Client: My target is a coenzyme Q-binding protein COQ10 START domain-containing protein from Pseudomonadota, or possibly one domain of it. Its sequence is: MPTINKSALVSYDASDMFHIVDDIESYPDFLPWCGAASVANRSADEVQASIEISHSGINKTFTTRNRLQKDKMIEMQLVNGPFKHLHGFWQFKKLGENACKVSLDLEYEFSNKLVGLAIGPVFGQIASSLVDAFCKRADQLYGKK

My starting design is a 92-residue minibinder: DLEAELVRIFEDAGFAEEDPPPDHERLAAFVGAADDTGNLFFRQRRGPVRARLSVQSGVIRIYAYSPSALTEALLDRFVEAFRRVQAVLRAQ

The predicted pose of the binder on its target:
């Protein structure tokens, strides 16, 4: 079962990094592979997120239920998509003033071997790049000019 | 020189400098970071972790790539490295 385990230490507050990851509807604005993103059933501790991958001839949508601990954690569980299993979490740990650790731990399995051959390379690239992408977004939103 | 000081910080944390991974530029473009420069790449001397230091516009980013979650001890070393990089940059 493929897994992704990535971390970054950055000169941004945990709350800012949490906000960027939880601001799902903005994903198409800065993730080149993201064709669309929408949310449903948002509350203080839960949101349903639907994300369209539109890249390299792949056009697939998956939906997760995200459980939130504000400024600390986002747990993602598969609701629908080309997966048999998908589960992961973002963690945000404050490291003093204006610094935090951002981590992604993700595991997934595609619905079958043919789906895995078709979308696996693209999805693996996307998943392994997510921490970098959100840190780059923080530069755009909160970085010094 | 500044680069040498930054490399020494990571050497003290148990890492050795390495060349950029073969796919670095392609992956950077994939996430909209094709214009990023000033990256230093490191491999853990005794372990499977790889690290990248990026300093751009006064922002420090230390990325860790690991097959599993970072241990508390390794996280502490990255936090110390982060603080040391801050100190070096302030002295410029």
């Amino acid at each position: 079962m493929p897994t992704i385990n990535k971390s970054a230490l950055v000169s941004y507050d945990a709350s800012d990094m949490f906000h960027i990851v939880d601001d799902i509807e903005s994903y198409p604005d800065f993730l080149p592979w993201c064709g669309a993103a929408s949310v449903a059933n948002r509350s203080a501790d839960e949101v349903q997120a639907s994300i369209e991958i539109s890249h390299s001839g792949i056009n697939k949508t998956f939906t997760t239920r995200n459980r939130l601990q504000k400024d600390k954690m986002i747990e993602m569980q598969l609701v629908n998509g080309p997966f048999k299993h998908l589960h992961g979490f973002w963690q945000f740990k404050k490291l003093g003033e204006n610094a935090c650790k951002v981590s992604l731990d993700l595991e997934y399995e595609f619905s079958n071997k043919l789906v895995g051959l078709a979308i696996g390379p693209v999805f693996g690239q996307i998943a392994s790049s997510l921490v970098d992408a959100f840190c780059k977004r923080a530069d755009q939103l909160y970085g010094k000019k | 020189d500044l680069e040498a000081e930054l490399v020494r910080i990571f050497e003290d944390a148990g890492f050795a400098e390495e060349d950029p991974p073969p796919d670095h530029e392609r992956l950077a473009a994939f996430v909209g970071a094709a214009d990023d420069t000033g990256n230093l790449f490191f491999r853990q001397r005794r372990g499977p972790v790889r690290a990248r230091l990026s300093v751009q516009s006064g922002v420090i980013r230390i990325y860790a790539y690991s097959p599993s979650a970072l241990t508390e001890a390794l996280l502490d070393r990255f936090v110390e490295a982060f603080r040391r990089v801050q100190a070096v940059l302030r002295a410029q």

Where does it sit?

Consultant: Its fourth strand pairs with the target's backbone from S7 to S11, and its third helix rests around target L9. Its second helix lies against target W33, H55 and the helix running from Q125 to D139. All structures and binding outcomes here are computed, not measured.

Client: Which word fits the binding of a V59P+I62L variant: stronger or weaker?

Consultant: Neither; the prediction is about equal, so the starting design remains the template, our best so far. In the fourth strand, P59 still touches target Y12, while L62 keeps the backbone hydrogen bond to target L9 and adds packing there. Binder I60 loses its hydrogen bonds to target S11, so gains and losses may cancel.

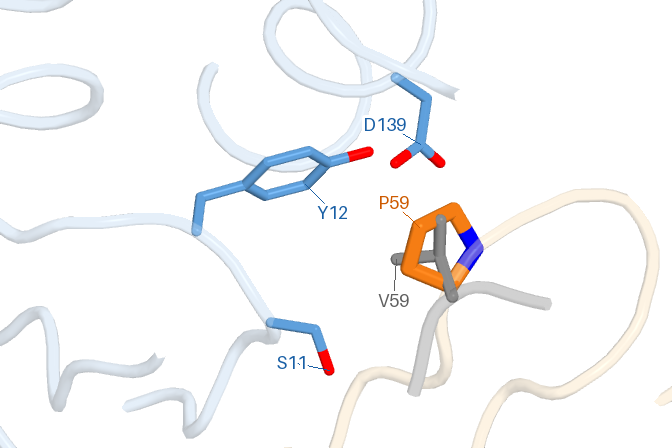
V59P beside target S11, Y12 and D139, with the old side chain gray, the new one orange and target residues blue. The close-ups each come from a single predicted structure, whose polar contacts are dashed; some don't hold up in repeat predictions, and the text doesn't count them.

Client: I'm deciding whether to order F30S. Does it bind better or worse than the template?

Consultant: Worse; predicted binding drops. Binder F30, in the second helix, nestles among target W33, H55, Q125, I126 and S129. Serine only grazes target P32 and H55. Neighboring binder V31 picks up Q125 and I126, but apparently cannot replace the ring's broad nonpolar surface.

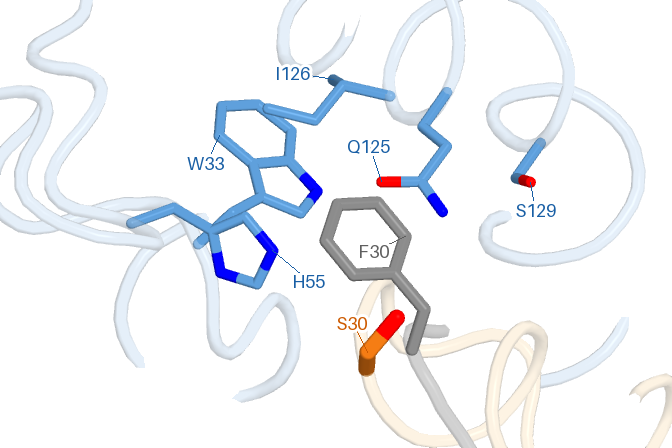
F30S with target W33, H55, Q125, I126 and S129.

Client: Suppose I introduce L27D+D36E. What happens to binding?

Consultant: It is expected to weaken. In the template, helical L27 rests against target Q125, and loop residue D36 forms a salt bridge with target K136. The variant cannot be placed reliably on the target, so its contacts are unknown, and neither mutation can be blamed alone.

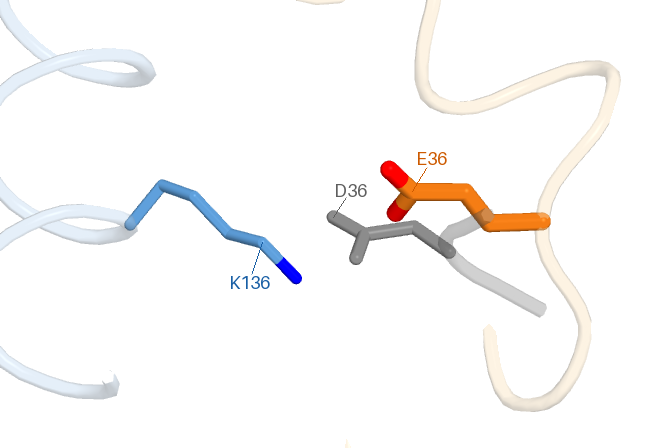
D36E near target K136, with the variant laid onto the template's pose.

Client: Is binding stronger or weaker with F82L?

Consultant: Weaker, by prediction. F82 reaches from the binder's third helix to target L9, V10, S11 and A99. Leucine is also hydrophobic but may be too small to span that patch. With no dependable placement for this variant, that remains an inference.

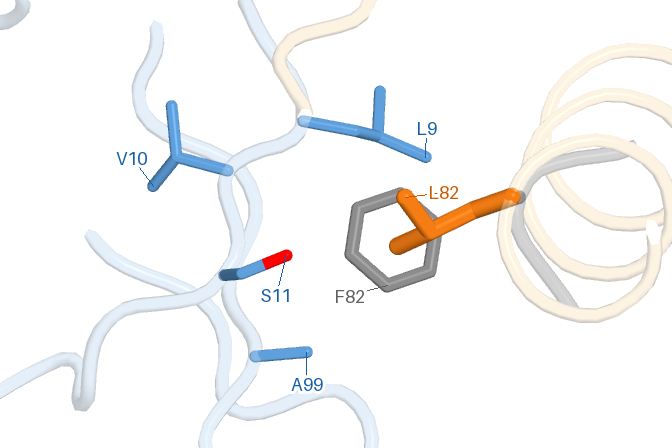
F82L with target L9, V10, S11 and A99.

Client: Would L27V be a better or worse order than the template?

Consultant: Neither; modelled binding is about the same. The shorter valine gives up target Q125 and only brushes S129, and the bridge from binder D36 to target K136 disappears. Neither contact seems essential here.

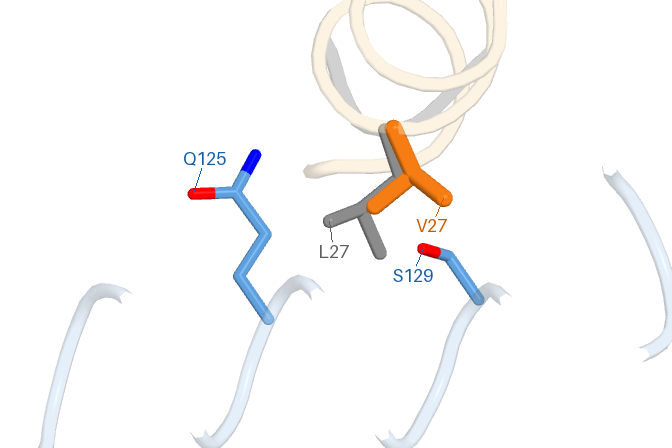
L27V beside target Q125 and S129.

Client: What happens if I introduce S57R?

Consultant: Binding is predicted to improve, and S57R joins the template. This loop serine only skims target K144, and arginine finds no consistent partner, so the contacts don't explain the gain.

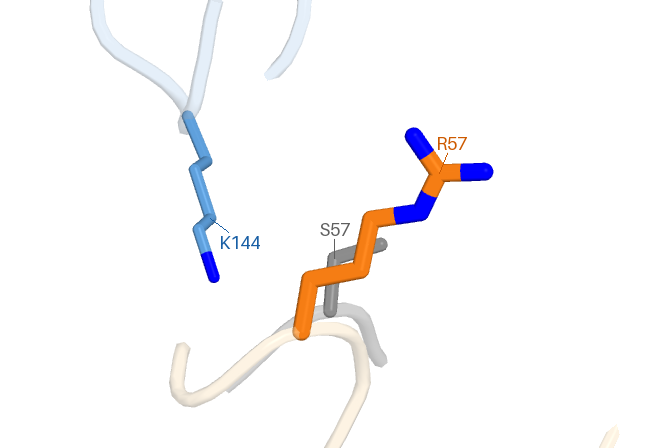
S57R with target K144.

Client: Pick the word for V59P alone on this template: stronger or weaker?

Consultant: Weaker, as computed. Proline keeps target Y12 and adds S11, but binder D36 loses its bridge to target K136, and binder V79 loses target L9. Proline lacks a backbone NH and often fits strands poorly. The earlier neutral pair differs in both I62L and the template, so either might mask that cost.

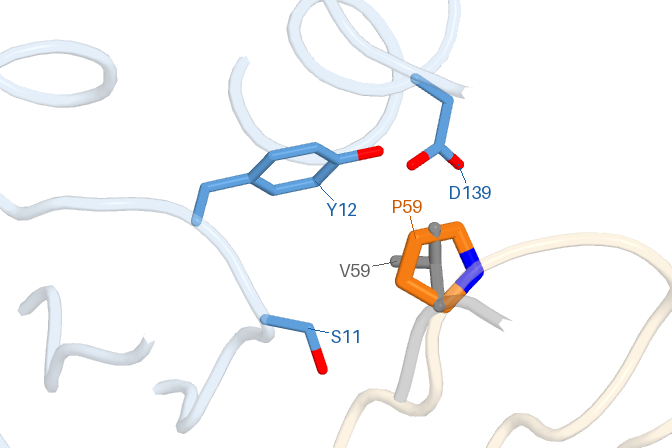
V59P with target S11, Y12 and D139.

Client: I'm considering R26Y. Does it bind better or worse?

Consultant: Neither; it is predicted to be about level. Both side chains sit on the second helix, scarcely reaching target Q125. Nearby, binder L27 and V31 gain packing while F30 and A33 lose some, suggesting a rearrangement without net benefit.

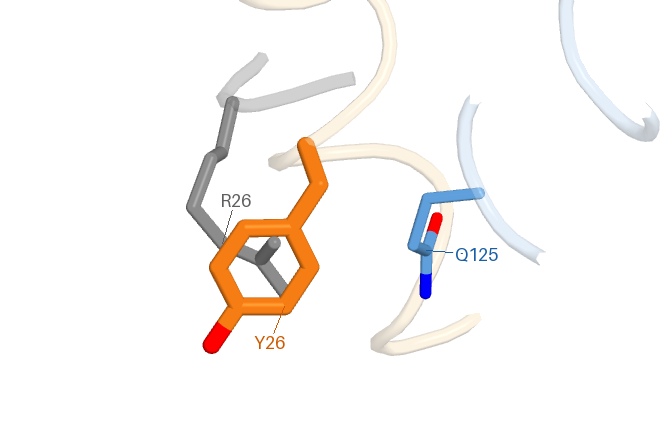
R26Y beside target Q125.

Client: Suppose the binder carries F30A+V79I. What then?

Consultant: Predicted binding weakens. Alanine surrenders the ring's packing, leaving faint contact with target P32 and Q125. On the third helix, I79 keeps target L95 but loses L9. Given F30S, the missing bulk at position 30 is a plausible cause, though this variant doesn't separate the two mutations.

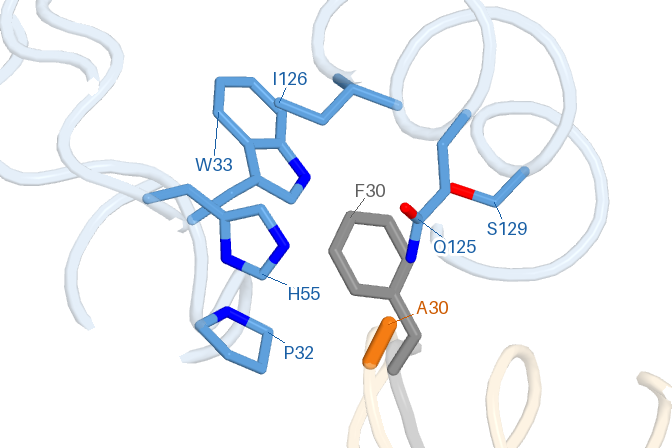
F30A with target P32, W33, H55, Q125, I126 and S129.

Client: And F30H: stronger or weaker?

Consultant: Far weaker in the prediction. Histidine still meets target W33, H55 and Q125, but no longer I126 or S129. Burying its polar ring nitrogens without good hydrogen-bond partners may be costly, so a ring alone seems insufficient.

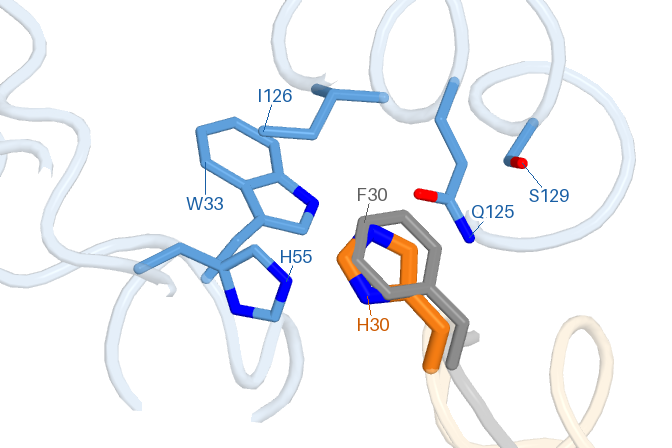
F30H among target W33, H55, Q125, I126 and S129.

Client: If I order F30L+V31A, should I expect better or worse binding?

Consultant: Better; computed binding improves, and both mutations enter the template alongside S57R. L30 retains target W33, H55, Q125 and I126, giving up only S129. A31 keeps target A133 and trades S129 for D132. Binder R26 and L27 gain packing against target Q125 and S128, respectively. Smaller nonpolar side chains may let the helix settle more snugly, but the credit belongs to the pair.

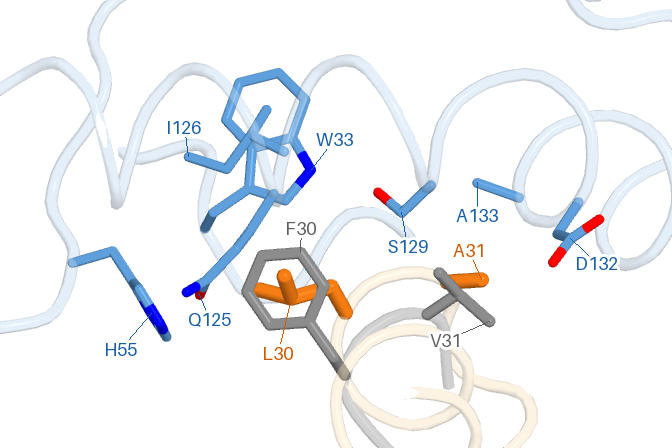
F30L+V31A with target W33, H55, Q125, I126, S129, D132 and A133.

Client: What would A64Y do to binding?

Consultant: Little change is expected. This fourth-strand position keeps its backbone hydrogen bond to target S7, and tyrosine adds packing against S7 and L9. However, binder F78 loses target L9 and binder L75 loses target K93, so the ring may simply exchange one set of contacts for another.

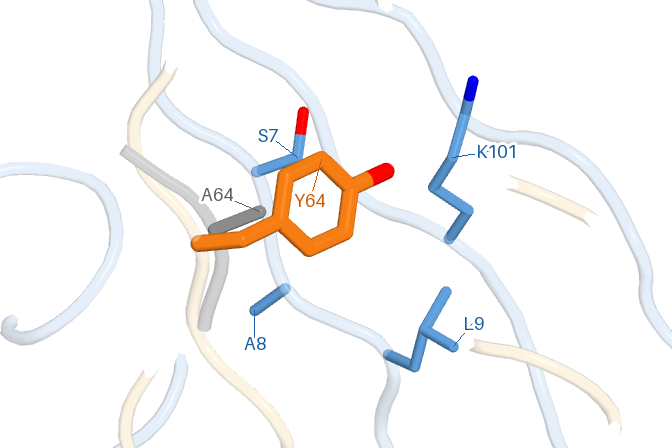
A64Y with target S7, A8, L9 and K101.

Client: Does A69V come out stronger or weaker?

Consultant: Neither; modelled binding is about equal. The loop alanine lies just within reach of target N5 and D105, and valine leans against D105. A nonpolar contact with a charged side chain probably offers little.

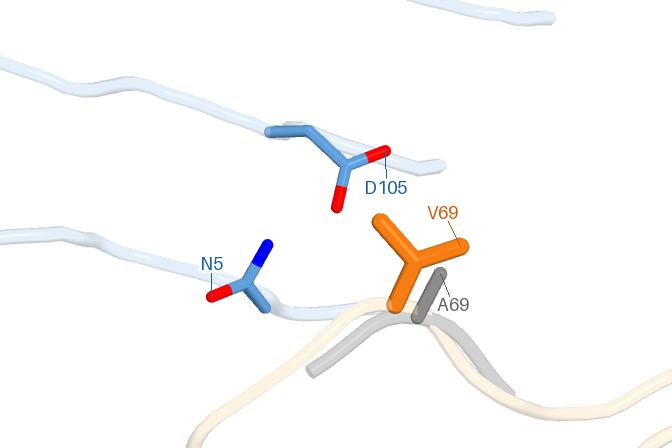
A69V near target N5 and D105.

Client: I'm weighing an order for R61F. Better or worse than the template?

Consultant: Far better; predicted binding rises sharply, and R61F is carried forward. In the fourth strand, R61 touches target V10 and forms a salt bridge with D139. Phenylalanine instead fits against target A8, V131, D132 and C135, a largely nonpolar patch between strand and helix that plausibly suits its ring.

The strand pairing also slides by two residues: binder I60, I62 and A64 now bond to target L9, S7 and N5, where the starting design has S11, L9 and S7. Binder R57 gains a salt bridge to target D132, and binder D35 replaces D36 as the partner of target K136. The benefit may come from this whole rearrangement.

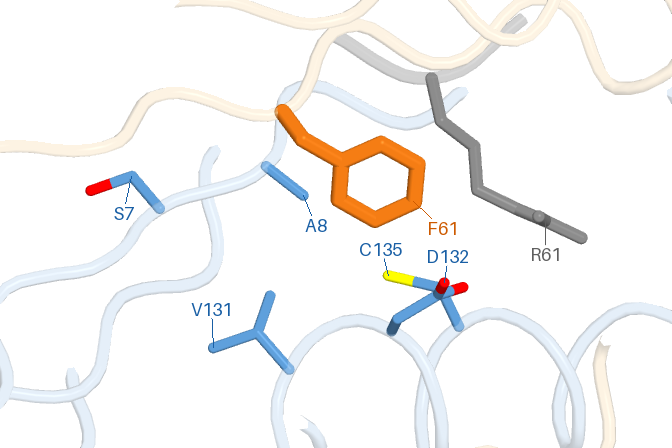
R61F with target S7, A8, V131, D132 and C135, the old binder laid onto the new pose.

Client: Suppose L30T goes in. What happens?

Consultant: Probably little, according to the prediction, so L30 stays. Threonine loses target W33 and H55 but keeps Q125 and I126, adds S129 and hydrogen-bonds to Q125. That bond may offset the lost packing. The template also differs from those carrying serine, alanine or histidine, and could be more forgiving.

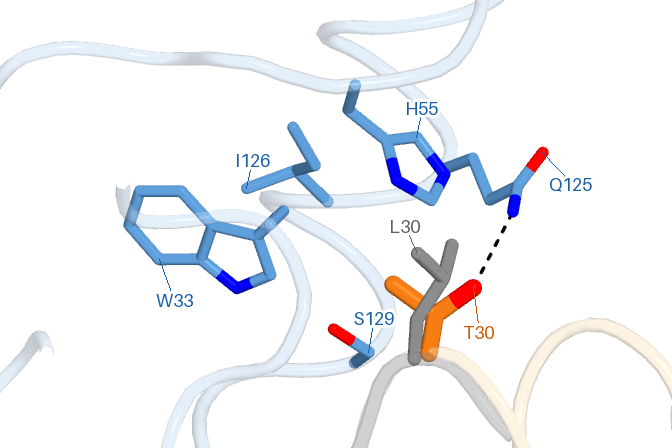
L30T with target W33, H55, Q125, I126 and S129.

Client: Which word suits D35E+F61R: stronger or weaker?

Consultant: Much weaker, as modelled. In the loop, E35 fails to keep aspartate's bridge to target K136. R61 returns to target V10 and D139, holding only C135 from the ring's patch. Binder I62 pairs with target L9 again, and binder R57 loses its bridges to target D132 and D139. This largely reverses the R61F rearrangement, which points to position 61, though D35E may contribute.

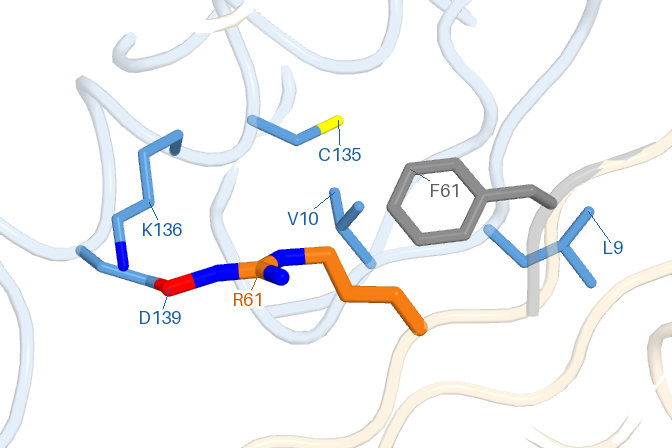
F61R with target L9, V10, C135, K136 and D139, the old binder laid onto the new pose.

Client: Would an order of Y65N give me better or worse binding?

Consultant: Neither; expected binding is about the same. In this template, the loop tyrosine hardly reaches target N5, and asparagine only brushes T3 and N5. Binder S66 gains a backbone hydrogen bond to target N5 without evident benefit.

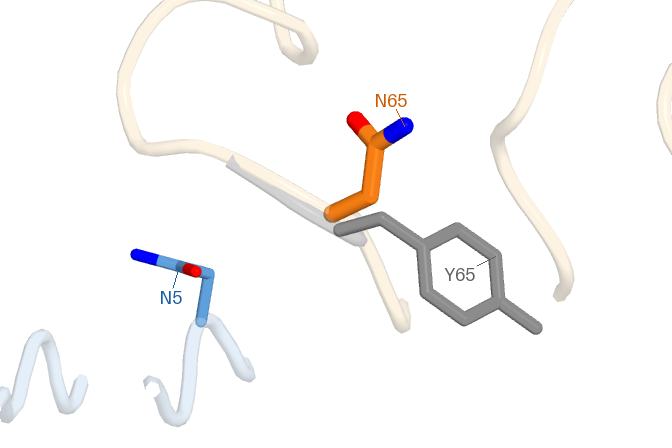
Y65N beside target N5.

Client: What if I introduce G32N?

Consultant: Little change is predicted. This loop glycine lightly touches target P32 and K136, and asparagine adds only a glancing contact with the target's own F30. The position seems peripheral, and the template stays as it is.

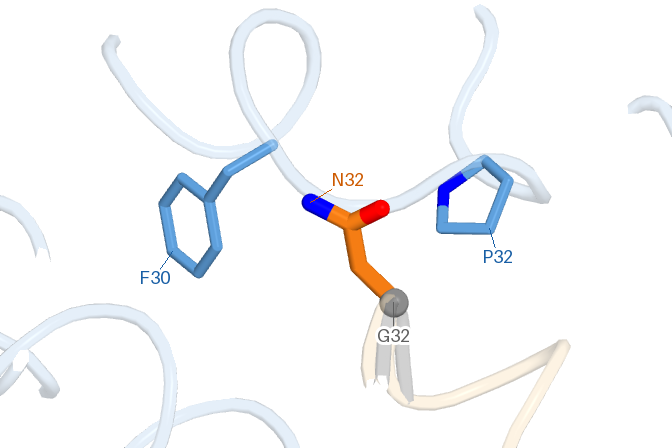
G32N near target F30 and P32.

Client: Which design ranks highest overall?

Consultant: The one carrying F30L+V31A+S57R+R61F, with a confidently modelled interface and far better predicted binding than the start: DLEAELVRIFEDAGFAEEDPPPDHERLAALAGAADDTGNLFFRQRRGPVRARLSVQRGVIFIYAYSPSALTEALLDRFVEAFRRVQAVLRAQ

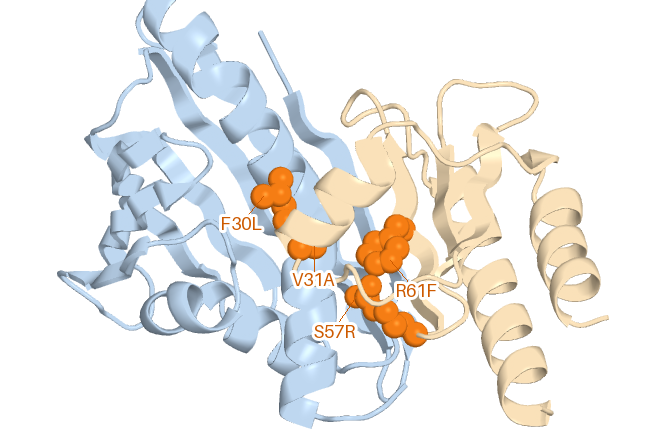
The whole final complex, with the target pale blue, the binder pale orange and side chains that differ from the start as orange spheres.

Client: So what does this target want from a binder?

Consultant: The predictions favor a strand that pairs with target N5, S7 and L9 and presents phenylalanine at binder position 61 to target A8, V131 and C135. On the second helix, they favor leucine at 30 against target W33, H55 and I126, together with a small alanine at 31. Threonine at 30 is tolerated in the final template. On the third helix, phenylalanine at 82 covers target L9 and V10. Around this nonpolar core, binder R52 and R57 meet the acidic target D132, R57 also reaches D139, and binder D35 pairs with target K136, though the worth of each bridge is not isolated.

The predictions argue against arginine at 61, serine or histidine at 30, leucine at 82 and proline alone at 59, as well as the pairs F30A+V79I and L27D+D36E. The substitutions at 26, 32, 64, 65 and 69 make little computed difference, even where they add a contact.